# Tuning a minibinder against an Arthrobacter YgjP-like protein

The starting design is a 64-residue, three-helix minibinder set against a YgjP-like metallopeptidase domain-containing protein from Arthrobacter. Every structure and binding outcome here is computed, not measured.

Target: MTMRLYRRSMAARTAPRPKTIGRGTPGPPGDSVSVHTLSNGEAVVVRRTTRRKSGLSAFWENGQAVIAVPARLSLEDEGYWVPLMVAKLEQKARANKGRRQLPASNAALMERATFLSAKFLGSRAVPESVRWVTNQNTRWGSATPARKSIRISHHVQGMPEWVLDYVLLHELSHLIHPDHSPAFWAEMDGYPQLERAKAFLEGAAFAAARDFSGANDADDIDSE

Starting design: MSDEEKEDLKELGAFFARNGMTDELWEEVARVMGYDPDDDDEVEVDLSSPEDVRRFLRAARELQ

A model of the two together, with the target as the first chain:
Amino acid sequence: MTMRLYRRSMAARTAPRPKTIGRGTPGPPGDSVSVHTLSNGEAVVVRRTTRRKSGLSAFWENGQAVIAVPARLSLEDEGYWVPLMVAKLEQKARANKGRRQLPASNAALMERATFLSAKFLGSRAVPESVRWVTNQNTRWGSATPARKSIRISHHVQGMPEWVLDYVLLHELSHLIHPDHSPAFWAEMDGYPQLERAKAFLEGAAFAAARDFSGANDADDIDSE
Amino acid sequence: MSDEEKEDLKELGAFFARNGMTDELWEEVARVMGYDPDDDDEVEVDLSSPEDVRRFLRAARELQ
């Protein structure tokens, strides 16, 4: 998953904003939470805070759309902005899925593995299958070279894209070199995030030790 | 890479393992970092640079 952040220059924006805060009937004083019902009947949480001077924000909280607004936002402006912010939240979620979504399906995971093999391994690693698995708690990935199969732990979902790519490249390289020999590591030398991904996964293994019941995680991406 | 960067990356990995990365957590961290995810001025931050990692970790510590 590639995490993308967007820097915003509020003062430098050229697009005019529709209706300004403070017009119409003011909202309740102080911080509050309310429910806004969209025209399709769906409920949206509106969170009013006095700390927010202007601008609106939208995010998902436990699967619920939440729109954060200034406490002084009028009820008329709430009615105007909340549907627009929900649409924007949904558009952003779709865009993020297209850009930073880790492959959700096994087919998409295979496509990414094929791309990485071509880019870094000269297409010499050609897996027959690449799958997400939920029953693999002691390692991040594994390979069975005889079957040309690769399994990736679901615990890798949500990690940065360059970490997933490392795990995939590591298992793809095992289709060429079964052991962690110098030749195995030579295949990986062209991957620019190699040492960073290893450090990341070392830290993740320490934190996950509680969840793995203290399992031995000396090399969490070892293959068979 | 420096020992400091290595320790930062380990801390980043520990954060992801404890918390996962939901869209709401991502948005809260981005907001603390000074980015608005809805802004059409894009600065791509894929956590591949030491500066981005340090900024992320500073923001993540503020949320705890």

In binder helix 1, L9, L12, F16 and A17 cover a largely nonpolar target patch around P160, A199, F200 and A204. Binder E5 and K10 form salt bridges with target R196 and E202. Helix 2 and the following long loop rest mainly against the target's N-terminal segment.

Each round mutates the working design, the best binder so far. Mutations carry forward only when the modelled interface improves.

## Round 1

What does K6R/E24G/D40K/S48Q do?

Prediction: The modelled interface holds about steady, so the working design stays. In a shifted pose, binder loop residue Q48 keeps the backbone hydrogen bond to target R196 and adds contact with target W162. The other mutated positions make little or no contact, before or after.

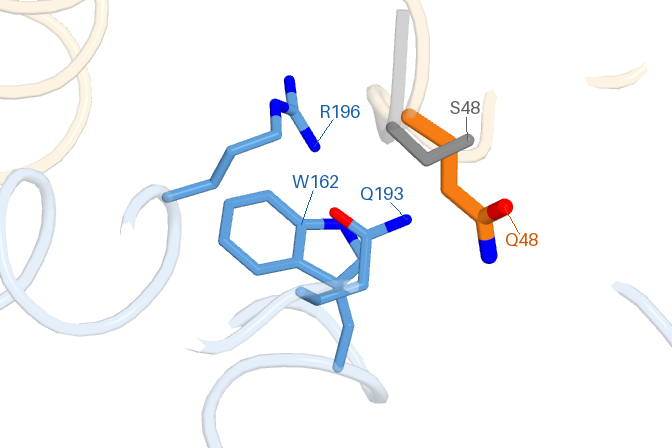
S48Q near target W162, Q193 and R196, with the old binder laid onto the new pose (old side chain gray, new orange, target residues blue). In every panel, a dashed line is a polar contact in that particular model; only those that persist from model to model count as bonds in the text.

## Round 2

How does E5W/G13D/V45I/S48N fare?

Prediction: The modelled interface deteriorates sharply, leaving no reliable pose. Tryptophan cannot reproduce binder E5's salt bridge, and binder D13 would bring charge close to target F200, G203 and A204. Either could matter, as could the loop mutations.

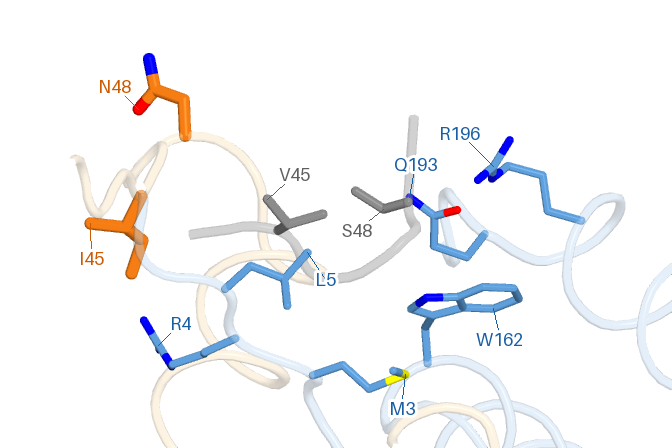
V45I/S48N laid onto the earlier pose, near target L5, W162 and R196.

## Round 3

What follows from R18W/P37E/L47I?

Prediction: The modelled interface deteriorates. Binder W18 gains contact with target R210, but loop position 47 loosens from target M3. As the pose shifts, binder positions 47 and 48 both lose backbone hydrogen bonds to target R196, which may outweigh the gain.

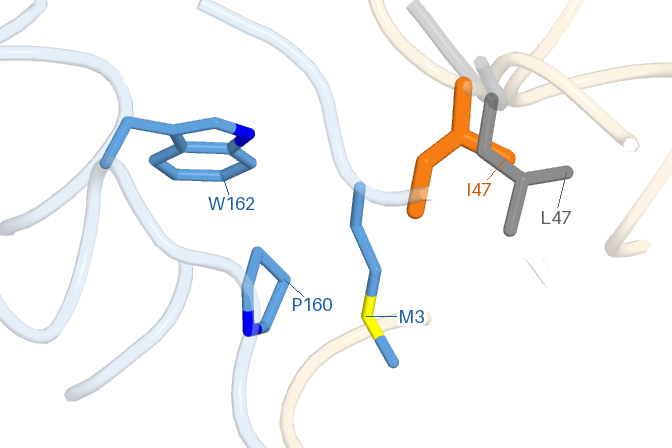
L47I beside target M3, P160 and W162.

## Round 4

What happens with G13A/W26Y/D38R?

Prediction: A large deterioration leaves the binder's placement uncertain. Binder G13 lies close to target F200 and G203, where even a methyl group might crowd. Binder W26's contacts with target M3 and L5, and binder D38's with target K88, are also at stake.

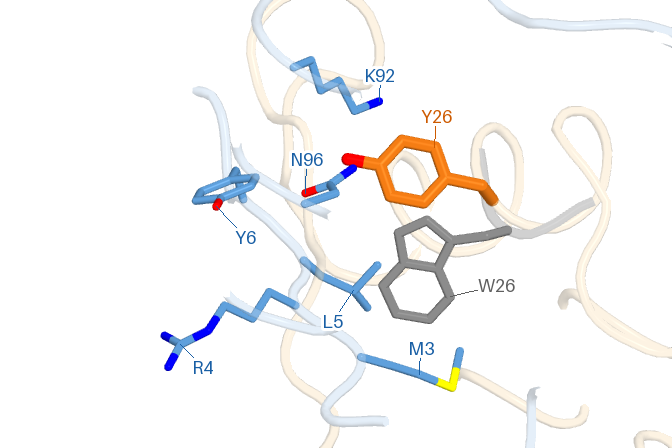
W26Y laid onto the earlier pose, near target M3, L5 and K92.

## Round 5

Where does L12N/A14R/D23L lead?

Prediction: The modelled interface deteriorates greatly, with no dependable pose. Polar asparagine probably suits target F200 less than binder L12 does, and leucine cannot keep binder D23's salt bridge from helix 2 to target R100.

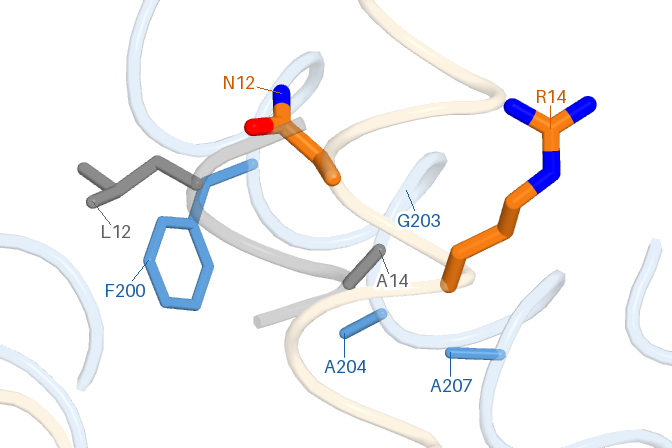
L12N/A14R laid onto the earlier pose, near target F200, G203, A204 and A207.

## Round 6

What comes of G13I/D36W/V45L/L47Y?

Prediction: The deterioration is severe and the pose unresolved. A branched side chain at binder position 13 may push helix 1 off the target. Reshaping binder V45 and L47 could also disturb their fit against target L5 and M3.

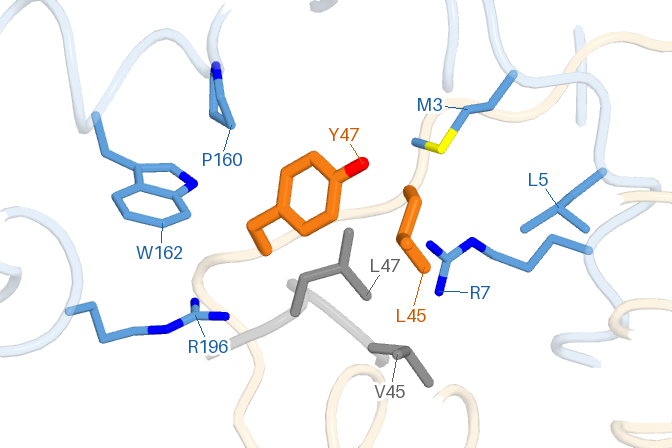
V45L/L47Y near target M3, L5, P160 and R196.

## Round 7

How does F16H/E24D/D41E compare?

Prediction: The modelled interface deteriorates. In a shifted pose, binder H16 still meets target G158, M159 and F200 but loses target M3 and P160. The smaller, more polar ring probably covers this patch less well. Both acidic swaps involve only marginal contacts.

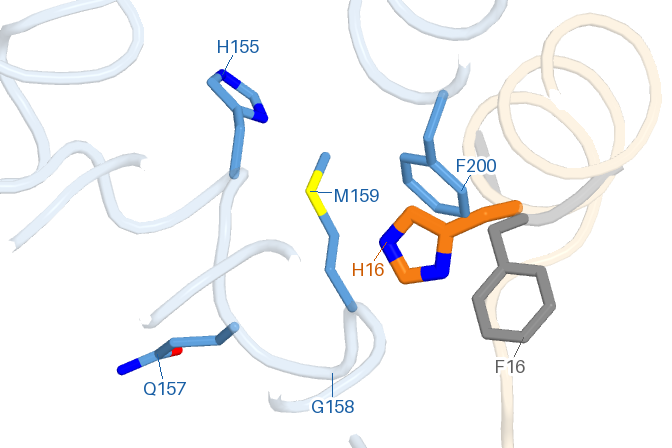
F16H near target G158, M159 and F200, with the old binder laid onto the new pose.

## Round 8

What is the effect of E5W/L12F/D38A/F56L?

Prediction: The modelled interface deteriorates heavily, and no trustworthy pose emerges. The binder gives up E5's charge pairing with target R196, adds bulk against target F200 and shortens the loop side chain beside target K88. These effects cannot be separated.

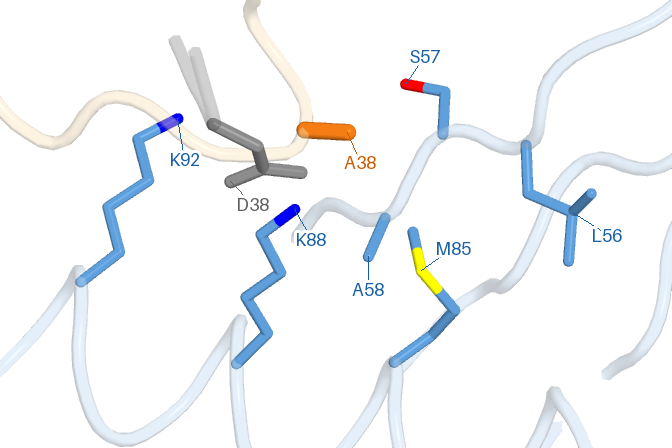
D38A laid onto the earlier pose, near target S57, M85 and K88.

## Round 9

What does A30K/M33L/L47I bring?

Prediction: A large deterioration accompanies a different pose. In helix 2, binder position 30 trades target L5 for a hydrogen bond to target N96, while binder L33 reaches target W162 and R196. Binder position 47 moves from target M3 and R196 to target S54, L56 and W81. New contacts alone do not guarantee improvement.

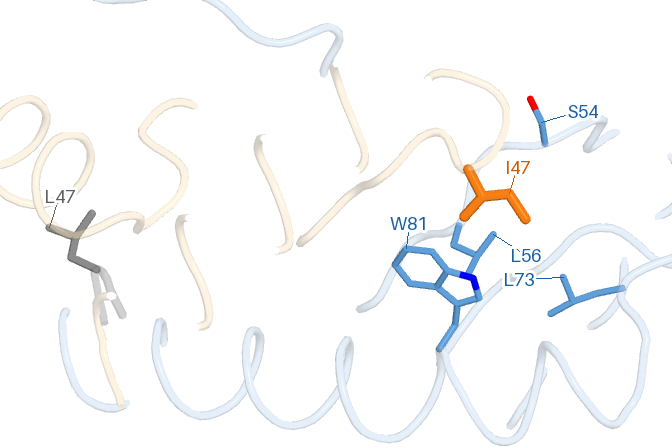
L47I near target S54, L56 and W81, with the old binder laid onto the new pose.

## Round 10

How does E5R/G13M/Y35H/D36M turn out?

Prediction: The modelled interface deteriorates steeply, without a credible pose. Binder R5 may repel target R196, and binder M13 may crowd the target helix. The original binder Y35 and D36 make no lasting target contact, so helix 1 is the likelier cause.

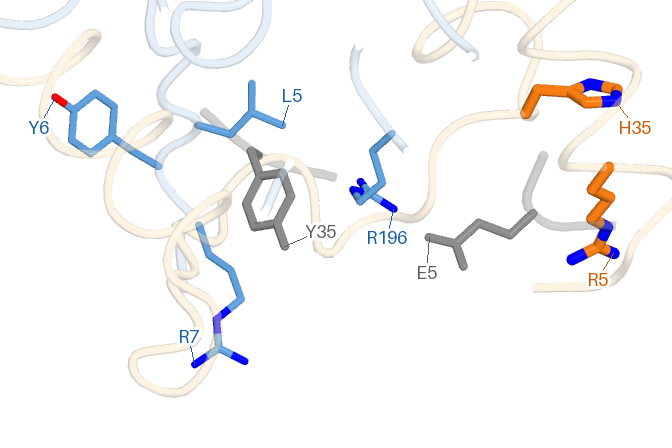
E5R/Y35H laid onto the earlier pose, near target L5, Y6, R7 and R196.

## Round 11

What results from E5H/L12K/A17G/S49H?

Prediction: The deterioration is large, and the binder cannot be placed reliably. Helix 1 loses its acid facing target R196 and gains a charge beside nonpolar target F200. Binder G17 also lacks the methyl group facing target A204 and may destabilize the helix.

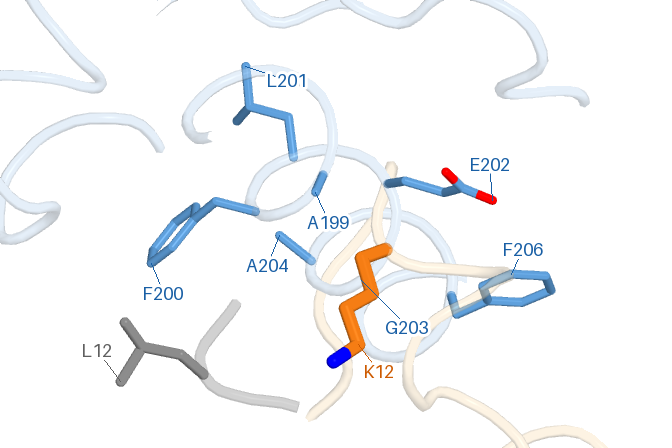
L12K laid onto the earlier pose, near target A199, F200 and G203.

## Round 12

How does the interface respond to L9Q/G13Y/W26V/D46N?

Prediction: It deteriorates drastically, leaving the modelled pose in doubt. Binder position 9 turns polar against target R196 and A199, binder position 13 grows bulky, and binder position 26 loses its ring beside target M3 and L5. Any of these could contribute.

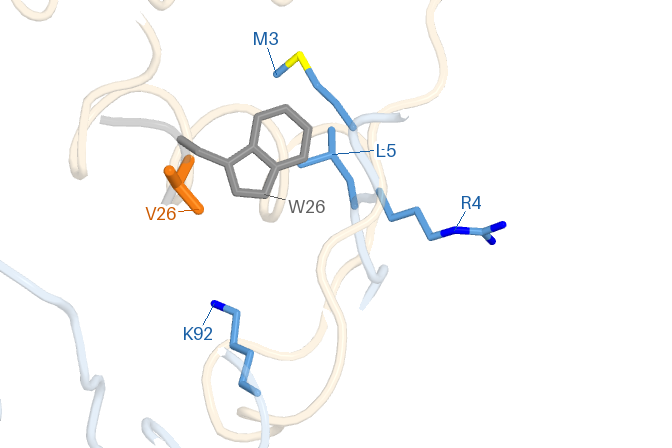
W26V laid onto the earlier pose, near target M3, R4, L5 and K92.

## Round 13

What does E5R/L12I/F16L change?

Prediction: The modelled interface deteriorates sharply and has no settled pose. Charge reversal opposite target R196 is one likely cause. Binder positions 12 and 16 remain hydrophobic, but their new shapes may fit poorly around target F200.

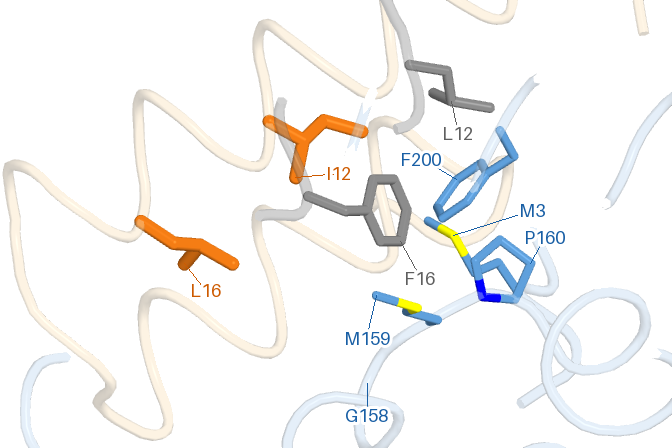
L12I/F16L laid onto the earlier pose, near target M159, P160 and F200.

## Round 14

What happens with F16L/D39L/E42N/P50G?

Prediction: The modelled interface deteriorates. The pose shifts, and binder L16 retains target F200 but loses target M3, G158, M159 and P160, suggesting that leucine cannot span the patch. Binder position 42 exchanges target Y6 for a hydrogen bond to target R99.

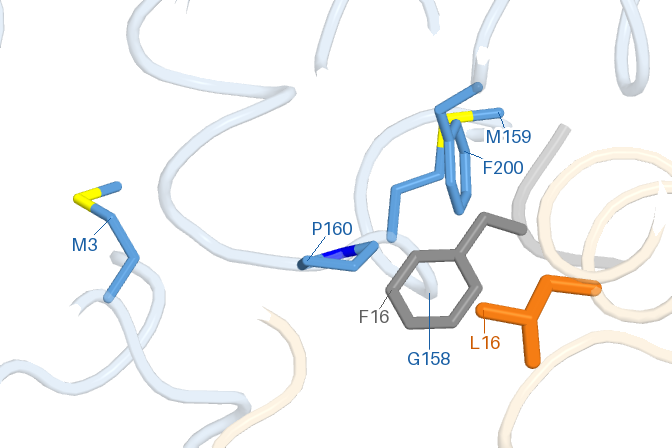
F16L beside target M3, G158, M159, P160 and F200.

## Round 15

How does E27M/A30L/D40G/E42T fare?

Prediction: The modelled interface improves, and this becomes the working design. In helix 2, binder position 27, previously without a stable partner, now lies against target K92; methionine may suit that lysine's hydrocarbon stretch. Binder positions 30 and 42 leave target L5 and Y6 for glancing contacts elsewhere, and binder position 40 stays free.

As the pose shifts, binder W26 moves from target M3 and L5 to target R99, and binder L47 gains target P160. No single mutation can be credited.

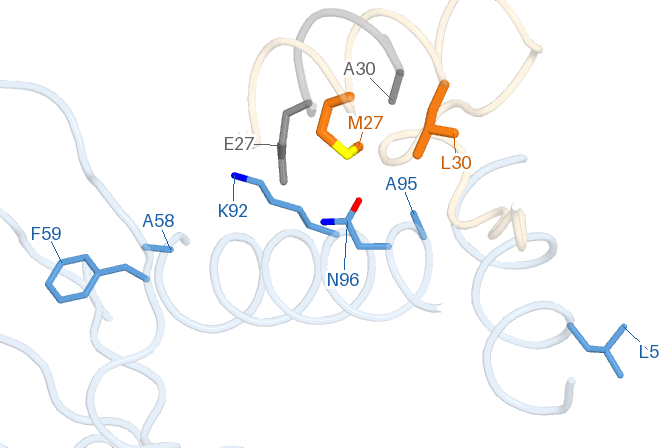
E27M/A30L near target L5, K92, A95 and N96.

## Round 16

What follows from D39A/D41E/S48T?

Prediction: The modelled interface improves, so these loop mutations join the working design. Binder A39 meets target R51, where aspartate had no stable contact, while binder position 41 stays free. Binder T48 rests against target W162, perhaps helped by its methyl group.

In the shifted pose, binder positions 47 and 48 lose their backbone hydrogen bonds to target R196, and binder L47 leaves target P160. Binder P37 may compensate, gaining backbone hydrogen bonds to target R52 and S57 and contact with target F59.

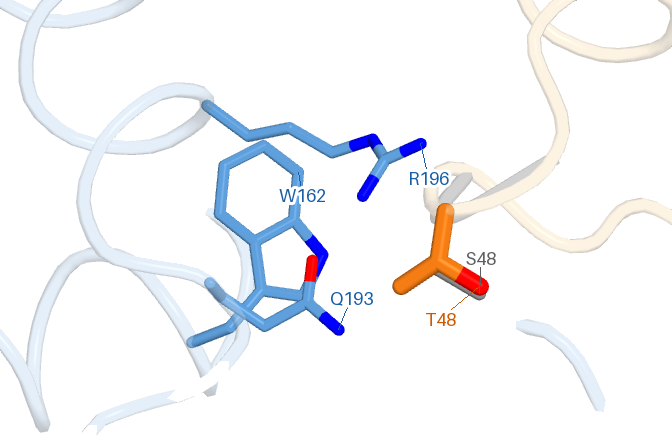
S48T near target W162, Q193 and R196, with the old binder laid onto the new pose.

## What the predictions favor

The best design carries E27M/A30L/D39A/D40G/D41E/E42T/S48T. Its interface is confidently modelled and greatly improved over the start.

Final design: MSDEEKEDLKELGAFFARNGMTDELWMEVLRVMGYDPDAGETVEVDLTSPEDVRRFLRAARELQ

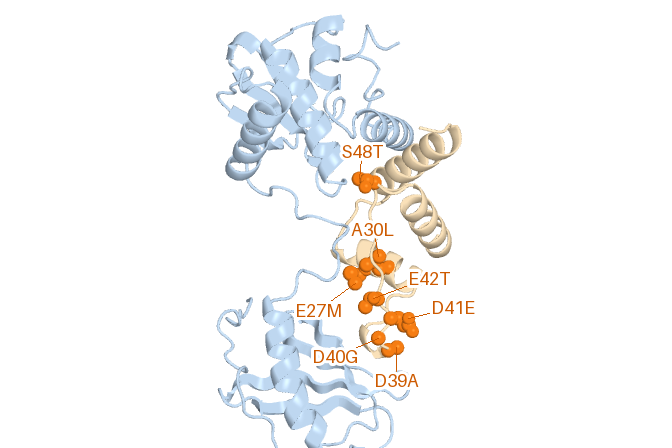
The final complex, with the target pale blue, the binder pale orange and side chains that differ from the start as orange spheres.

The predictions favor keeping binder helix 1 intact: aromatic F16 across target G158–P160 and F200, leucines at 9 and 12, and small A17 against target A204. Acidic binder E5 and basic K10 complement target R196 and E202.

Helix 2 and the long loop leave more room for change. In the favored pose, binder D23 and W26 offer an acid and an aromatic ring to target R99, and acidic binder D36 and D38 pair with target R51 and R47. Compact binder P37, A39 and T48 fit against target F59, R51 and W162.

The predictions disfavor adding a side chain at binder G13, removing the acid at binder E5, or replacing binder L12, F16 or L47. Every such variant deteriorates, though always alongside other mutations, so each preference remains an inference.